The target is a putative Se/S carrier protein-like domain-containing protein from Eubacteriales.

Target sequence: MPEYVVLFYTHSGAIKFDRKAKKKGCRAELMPVPRKLSSNCGVSAKIQLDGSIHELIDDEIEKIYLICEKEYQLTYSHE

Starting nanobody, numbered sequentially: QVQLVESGGGLVQAGDSLRLSCAASGRTSSRLNMAWFRQAPGKEREFVAAINSRGTTTYYADSVRGRFTISKDNAKNTVNLRMNSLKSEDTAIYYCAATLLILELDPYDESNYAYWGQGTQVTVSS

Predicted starting complex, target first:
């Protein structure tokens, strides 16, 4: 099951994401941004999905990385 | 929330040209990376062409390279597929597909595309 790290522009964006994930039956873990990654905000979310992450994307998300064998692969960037 | 509507399909003769269009609407539609897939009778659906949301990077299946051109009209939020020198083997239902995910990783894999149109029939007769 694919696992992602989601980066946000603001802390409020991370909180909104967590609530949106719960509403859709997904569990997100809010955590500090991993040191291998750069972010405008110090909070990230880790989430594991069997389905498409598209339903969870909004304008407050800066980037999304797929976790693959302890590495991060960029899969979405707002810019 | 995203809707894709294809148009421009029809019956043409071998050697003719045809232009397919896909209009995207809904929230985030201006940021979509878009593609065309096709499915001929009795065959699996196959990749045809893709274009990133900015319209700056394109991808083509080998079978259509040099004959088909994908382009994006950002003002109309529309992706076009200009098909020249059509052959009978181009006969298929053509589907517009879209994703918010970065194309560079694998533009060819249909599982990366979250949104799909209903399809438009292209029939090329000899």
């Amino acid at each position: 099951m694919p696992e992602y790290v989601v980066l946000f522009y603001t802390h409020s964006g991370a909180i909104k994401f967590d609530r949106k994930a719960k509403k859709k039956g997904c569990r997100a873990e809010l955590m500090p941004v991993p040191r291998k990654l750069s972010s405008n905000c110090g909070v990230s979310a880790k989430i594991q999905l069997d389905g498409s992450i598209h339903e969870l994307i909004d304008d407050e998300i800066e980037k999304i990385y797929l976790i693959c064998e302890k590495e991060y692969q960029l899969t979405y960037s707002h810019e | 929330q995203v809707q894709l509507v294809e148009s421009g399909g029809g019956l043409v003769q071998a050697g003719d040209s045809l232009r397919l269009s896909c209009a995207a609407s809904g929230r985030t539609s201006s940021r979509l990376n878009m593609a065309w897939f096709r499915q001929a009778p009795g065959k699996e659906r196959e990749f045809v062409a893709a274009i990133n949301s900015r319209g700056t990077t394109t991808y083509y299946a080998d079978s259509v390279r040099g004959r088909f051109t994908i382009s994006k009209d950002n003002a109309k939020n529309t992706v076009n597929l200009r098909m020249n020198s059509l052959k009978s083997e181009d006969t298929a239902i053509y589907y517009c597909a879209a994703t918010l995910l970065i194309l560079e990783l694998d533009p060819y894999d249909e599982s990366n595309y979250a949104y799909w149109g209903q399809g438009t029939q292209v029939t090329v007769s000899s």

All structures and binding outcomes described here are computed predictions, not measurements.

## Variant 1: L101F, Y115W

The CDR3 mutations L101F and Y115W give better predicted binding than the starting design. Binder L101 touches only target H54, whereas F101 also reaches I53 in the same helix and T75 on a strand. Binder position 115 rests against H54 with either side chain. The broader reach of phenylalanine may explain the gain, although this variant does not separate the mutations. It becomes the template, the design from which further variants are made.

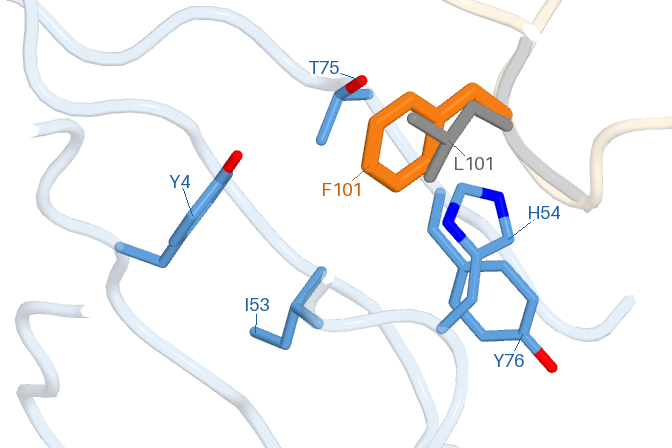
L101F near target I53, H54 and T75, with the old side chain in gray, the new one in orange and target residues in blue. In every panel, a dashed line is a polar contact in that particular model; some don't hold up in repeat predictions, and the text doesn't count them.

## Variant 2: R27G, T99R, F101W

Between the template and the variant carrying R27G in CDR1 with T99R and F101W in CDR3, the template is by far the better predicted binder. In the template, binder R27 hydrogen-bonds to the backbone of target I57, and binder T99 to target H54. The variant has no reliable bound structure. Loss of these bonds, or crowding by the larger residues at 99 and 101, could be responsible.

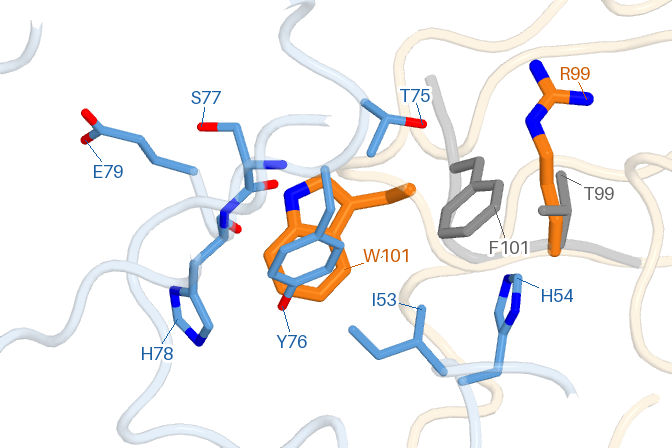
F101W and T99R overlaid on the template pose, near target I53, H54, T75 and Y76.

## Variant 3: R31K

Modelling places the CDR1 mutation R31K far below the template. Binder R31 hydrogen-bonds to target Y76, and the lysine variant cannot be positioned with confidence. Because the positive charge is retained, the result suggests a need for the reach or hydrogen-bonding geometry of arginine's guanidinium group.

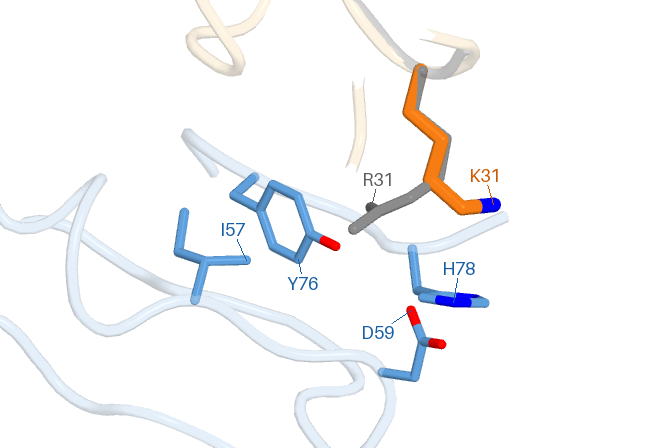
R31K overlaid on the template pose, near target I57, D59, Y76 and H78.

## Variant 4: L100G, L105G

According to the prediction, the CDR3 variant with L100G and L105G binds far worse than the template. Binder L100 lies against target H54, I57 and Y76, while binder L105 covers target Q73 and T75. No dependable complex emerges for the variant. Glycine removes both hydrophobic side chains and probably loosens the loop, but the cost cannot be divided between the sites.

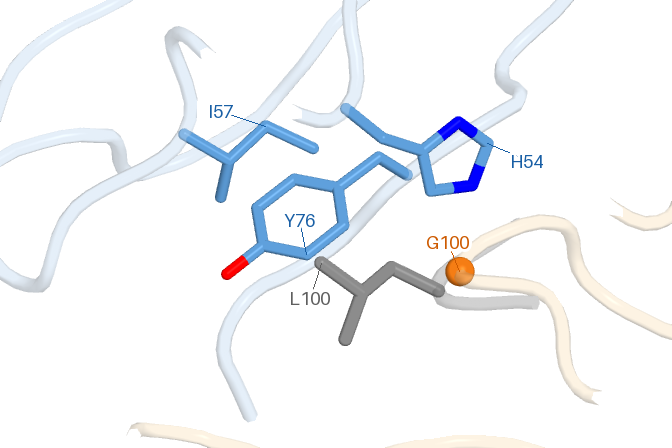
L100G overlaid on the template pose, near target H54, I57 and Y76.

## Variant 5: R31S, F101Y, I102L

With R31S, F101Y and I102L, predicted affinity sinks far below that of the template. Binder I102 contacts the target strand at L74, T75 and Y76, but the variant's contacts are undetermined because its placement is uncertain. Serine is probably too short to preserve the bond from binder R31 to target Y76. That would agree with R31K, although the other mutations may contribute.

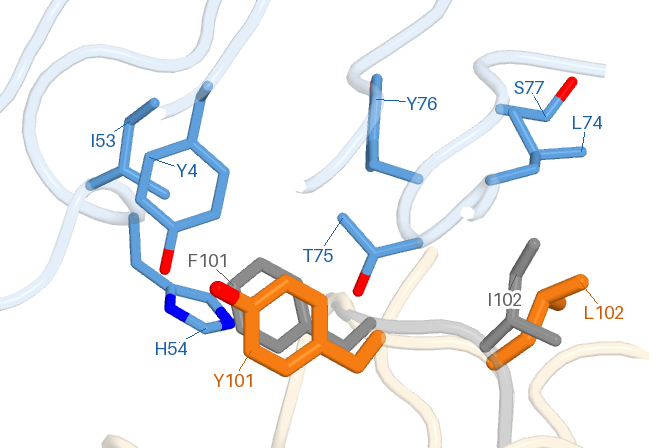
F101Y and I102L overlaid on the template pose, near target I53, H54, L74, T75 and Y76.

## Variant 6: L100I

For L100I in CDR3, the prediction is much weaker binding than the template. Binder L100 sits among target H54, I57 and Y76, and its backbone hydrogen-bonds to H54. The variant yields no trustworthy pose. Isoleucine matches leucine in size but branches closer to the backbone, so shape appears to matter here as well as hydrophobicity.

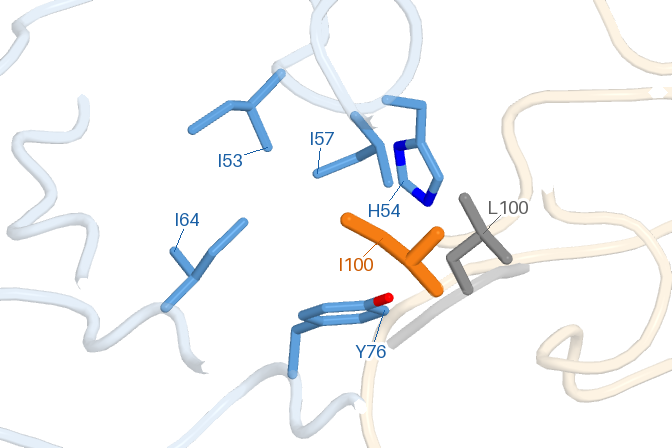
L100I near target I53, H54, I57 and Y76.

## Variant 7: I102L, L105I, W115Y

Of the template and the CDR3 variant carrying I102L, L105I and the reversion W115Y, the variant is the better predicted binder. Binder L102 keeps the contacts with target L74 and T75, including a backbone-to-backbone hydrogen bond to T75, but no longer touches Y76. Binder I105 still meets target Q73 and T75, and binder Y115 meets H54 as tryptophan does. These contacts do not explain the gain, but the result makes I102L an unlikely sole cause of the loss in variant 5. All three mutations enter the template.

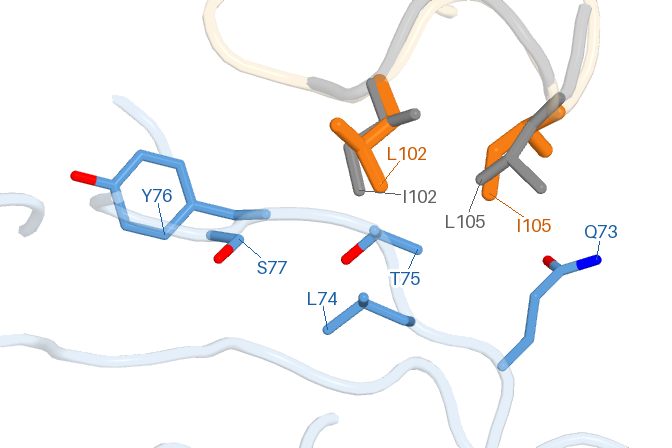
I102L and L105I beside target Q73, L74, T75 and Y76.

## Variant 8: F101L

The computed ranking puts the CDR3 reversion F101L below the template. Leucine keeps target H54 but loses I53 and T75, and binder Y115 also loses its contact with H54. This isolated change supports the inference from variant 1 that the phenyl ring helps by spanning the target's helix and strand.

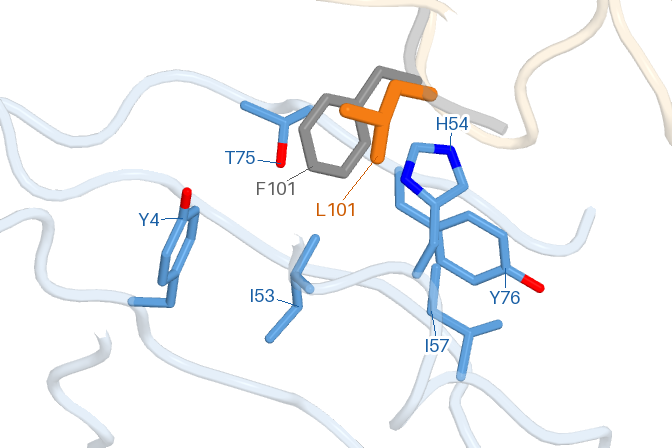
F101L near target Y4, I53, H54 and T75.

## Variant 9: A114Y

The CDR3 variant A114Y is predicted to bind far better than the template. Alanine touches only target H54, whereas tyrosine lies along G51, S52, H54 and E55 of the helix and hydrogen-bonds to E55. Binder F101 also gains a contact with target Y4. The improvement plausibly comes from covering helix surface that a methyl group cannot reach while adding a polar interaction. A114Y is carried forward.

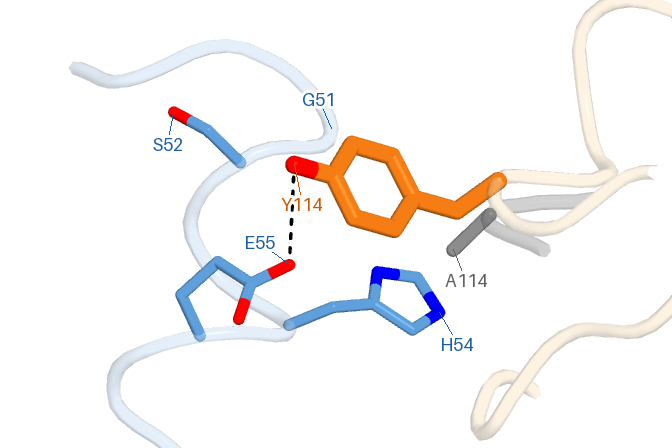
A114Y beside target G51, S52, H54 and E55.

## Variant 10: F101Y, Y115H

With F101Y and Y115H in CDR3, expected affinity falls far below that of the template. Binder F101 sits among target Y4, I53, H54 and T75, and binder Y115 leans on H54. The variant has no reliable placement. A hydroxyl at 101 may be hard to accommodate, or the smaller, more polar histidine at 115 may pack poorly; neither effect is isolated.

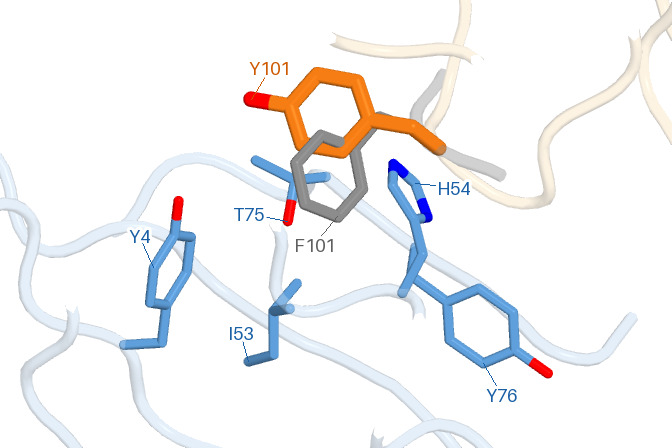
F101Y near target Y4, I53, H54 and T75.

## Variant 11: T28S, Y114S

T28S in CDR1 together with Y114S in CDR3 gives far worse predicted binding than the template. Binder T28 only grazes target I57, and S28 makes no persistent contact. Binder S114 touches and hydrogen-bonds to target H54 but gives up G51, S52 and E55. Reduced coverage of the helix is the likelier cause, although T28S may share in the loss.

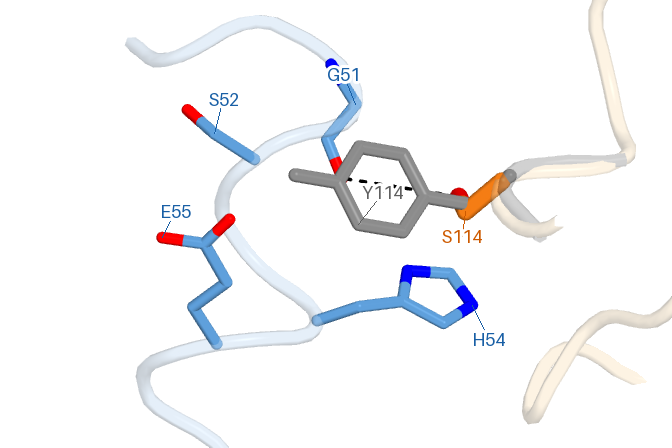
Y114S beside target G51, S52, H54 and E55.

## Variant 12: R31S, L100F, I105F

Between the template and the variant with R31S, L100F and I105F, the prediction strongly favors the template. The mutations replace the arginine that bonds to target Y76 and put bulky rings where aliphatic side chains meet the target's helix and strand. The variant cannot be confidently placed, and the lost bond, crowding or both could account for the result.

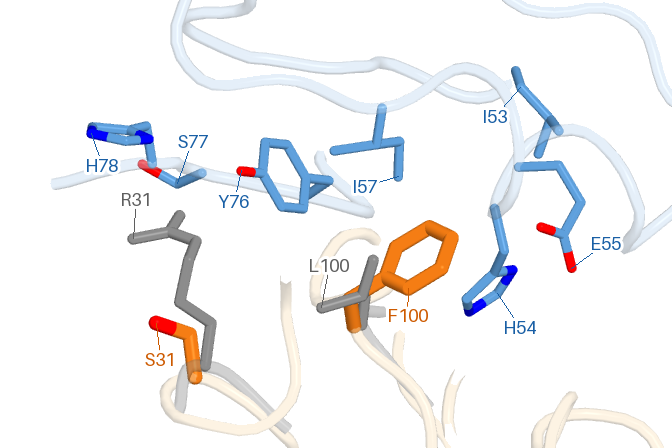
L100F and R31S overlaid on the template pose, near target H54, I57, Y76 and H78.

## Variant 13: Y114M

Modelling ranks the CDR3 mutation Y114M far below the template. Binder Y114 covers target G51, S52, H54 and E55, and no well-defined complex is obtained with methionine. A large hydrophobic side chain therefore seems insufficient. Tyrosine's flat ring, its hydrogen bond to E55, or both probably matter.

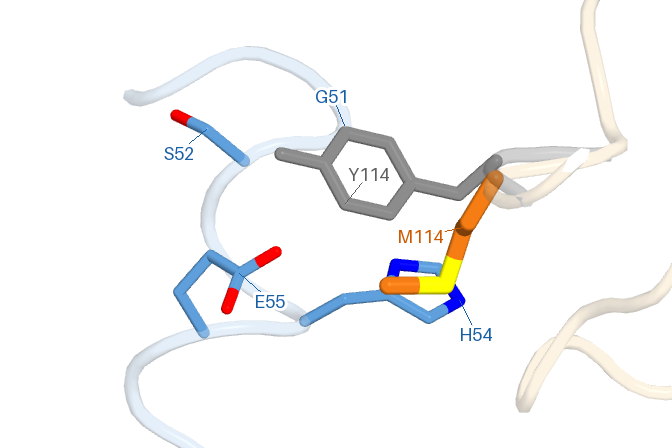
Y114M overlaid on the template pose, beside target G51, S52, H54 and E55.

## Variant 14: T28L, F101L

According to the prediction, the variant with T28L and F101L binds far worse than the template. Binder L28 only brushes the target loop at I57, D58 and D59. Binder L101 retains target H54 but loses Y4, I53 and T75, and binder Y114 loses target G51. A potentially repulsive approach of binder R27 to target K20 also disappears, evidently without offsetting these losses. The direction agrees with variant 8, but T28L may add to the drop.

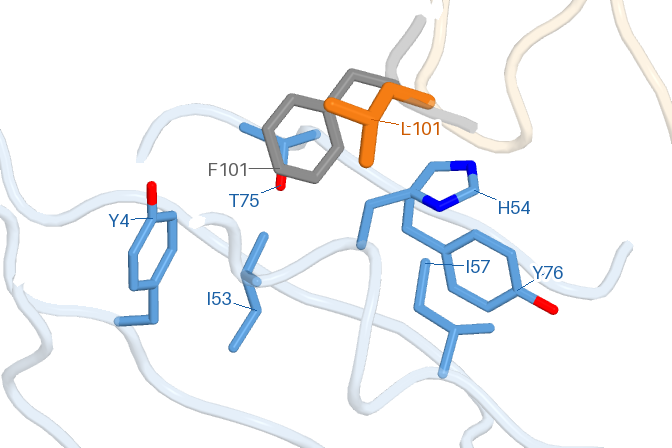
F101L near target Y4, I53, H54 and T75.

## Variant 15: N112L

With N112L in CDR3, predicted affinity rises above that of the template. Neither asparagine nor leucine makes a lasting contact with the target, and binder I105 loses target Q73, so the contacts do not account for the gain. An indirect effect on the conformation of CDR3 is possible. N112L joins the template.

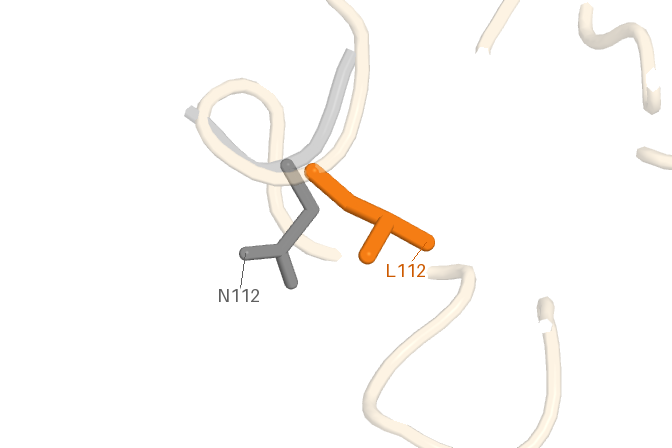
N112L in the binder, with no target residue close enough to be drawn.

## Variant 16: L100I

On the current template, L100I gives worse predicted binding. Binder I100 retains the contacts with target H54, I57 and Y76 and the backbone hydrogen bond to H54, while binder T28 now settles against I57. No lost contact explains the decline. It is milder than in variant 6, but both backgrounds favor leucine, perhaps because its branching fits better.

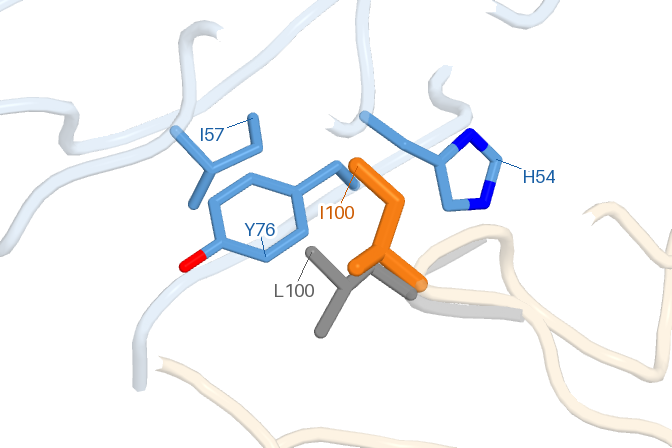
L100I near target H54, I57 and Y76.

## Final design

The best design overall is variant 15, which differs from the start by L101F, I102L, L105I, N112L and A114Y. It is predicted to bind far better than the starting nanobody, and its interface is modelled with confidence.

Final sequence: QVQLVESGGGLVQAGDSLRLSCAASGRTSSRLNMAWFRQAPGKEREFVAAINSRGTTTYYADSVRGRFTISKDNAKNTVNLRMNSLKSEDTAIYYCAATLFLLEIDPYDESLYYYWGQGTQVTVSS

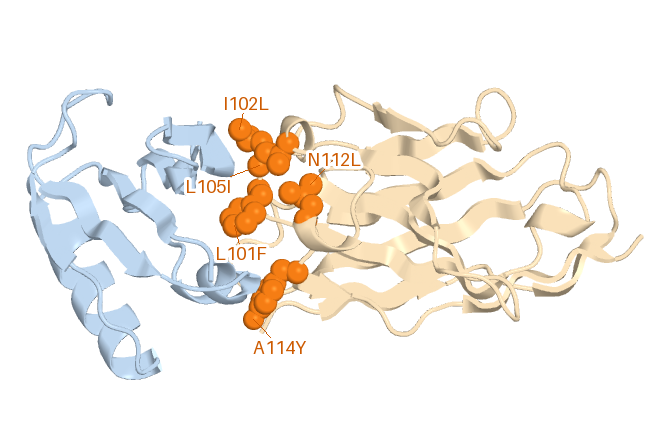
The final complex, with the target in pale blue, the binder in pale orange and side chains that differ from the start as orange spheres.

## What the predictions favor

The predictions favor a CDR3 that spans the target helix around H54 and the strand around T75. Binder T99, L100, F101, Y114 and Y115 all converge on target H54. The best-supported choices are leucine at 100, against target I57 and Y76; phenylalanine at 101, reaching target Y4, I53 and T75; and tyrosine at 114, covering the helix and hydrogen-bonding to target E55.

In CDR1, arginine is favored at 31, where in the final model it hydrogen-bonds to target Y76, touches H78 and forms a salt bridge with D59. The binder's aliphatic L102 and I105 line the strand, with L102 bonded to the backbone of target T75, although their individual benefits are untested. Leucine at binder position 112 is favored despite having no persistent target contact.

The predictions argue against lysine at binder position 31, isoleucine at 100, leucine at 101, and alanine or methionine at 114. Serine at 31 or 114, arginine at 99, glycine or phenylalanine at 100 and 105, tyrosine or tryptophan at 101, and histidine at 115 also warrant caution, although each appears only alongside other mutations.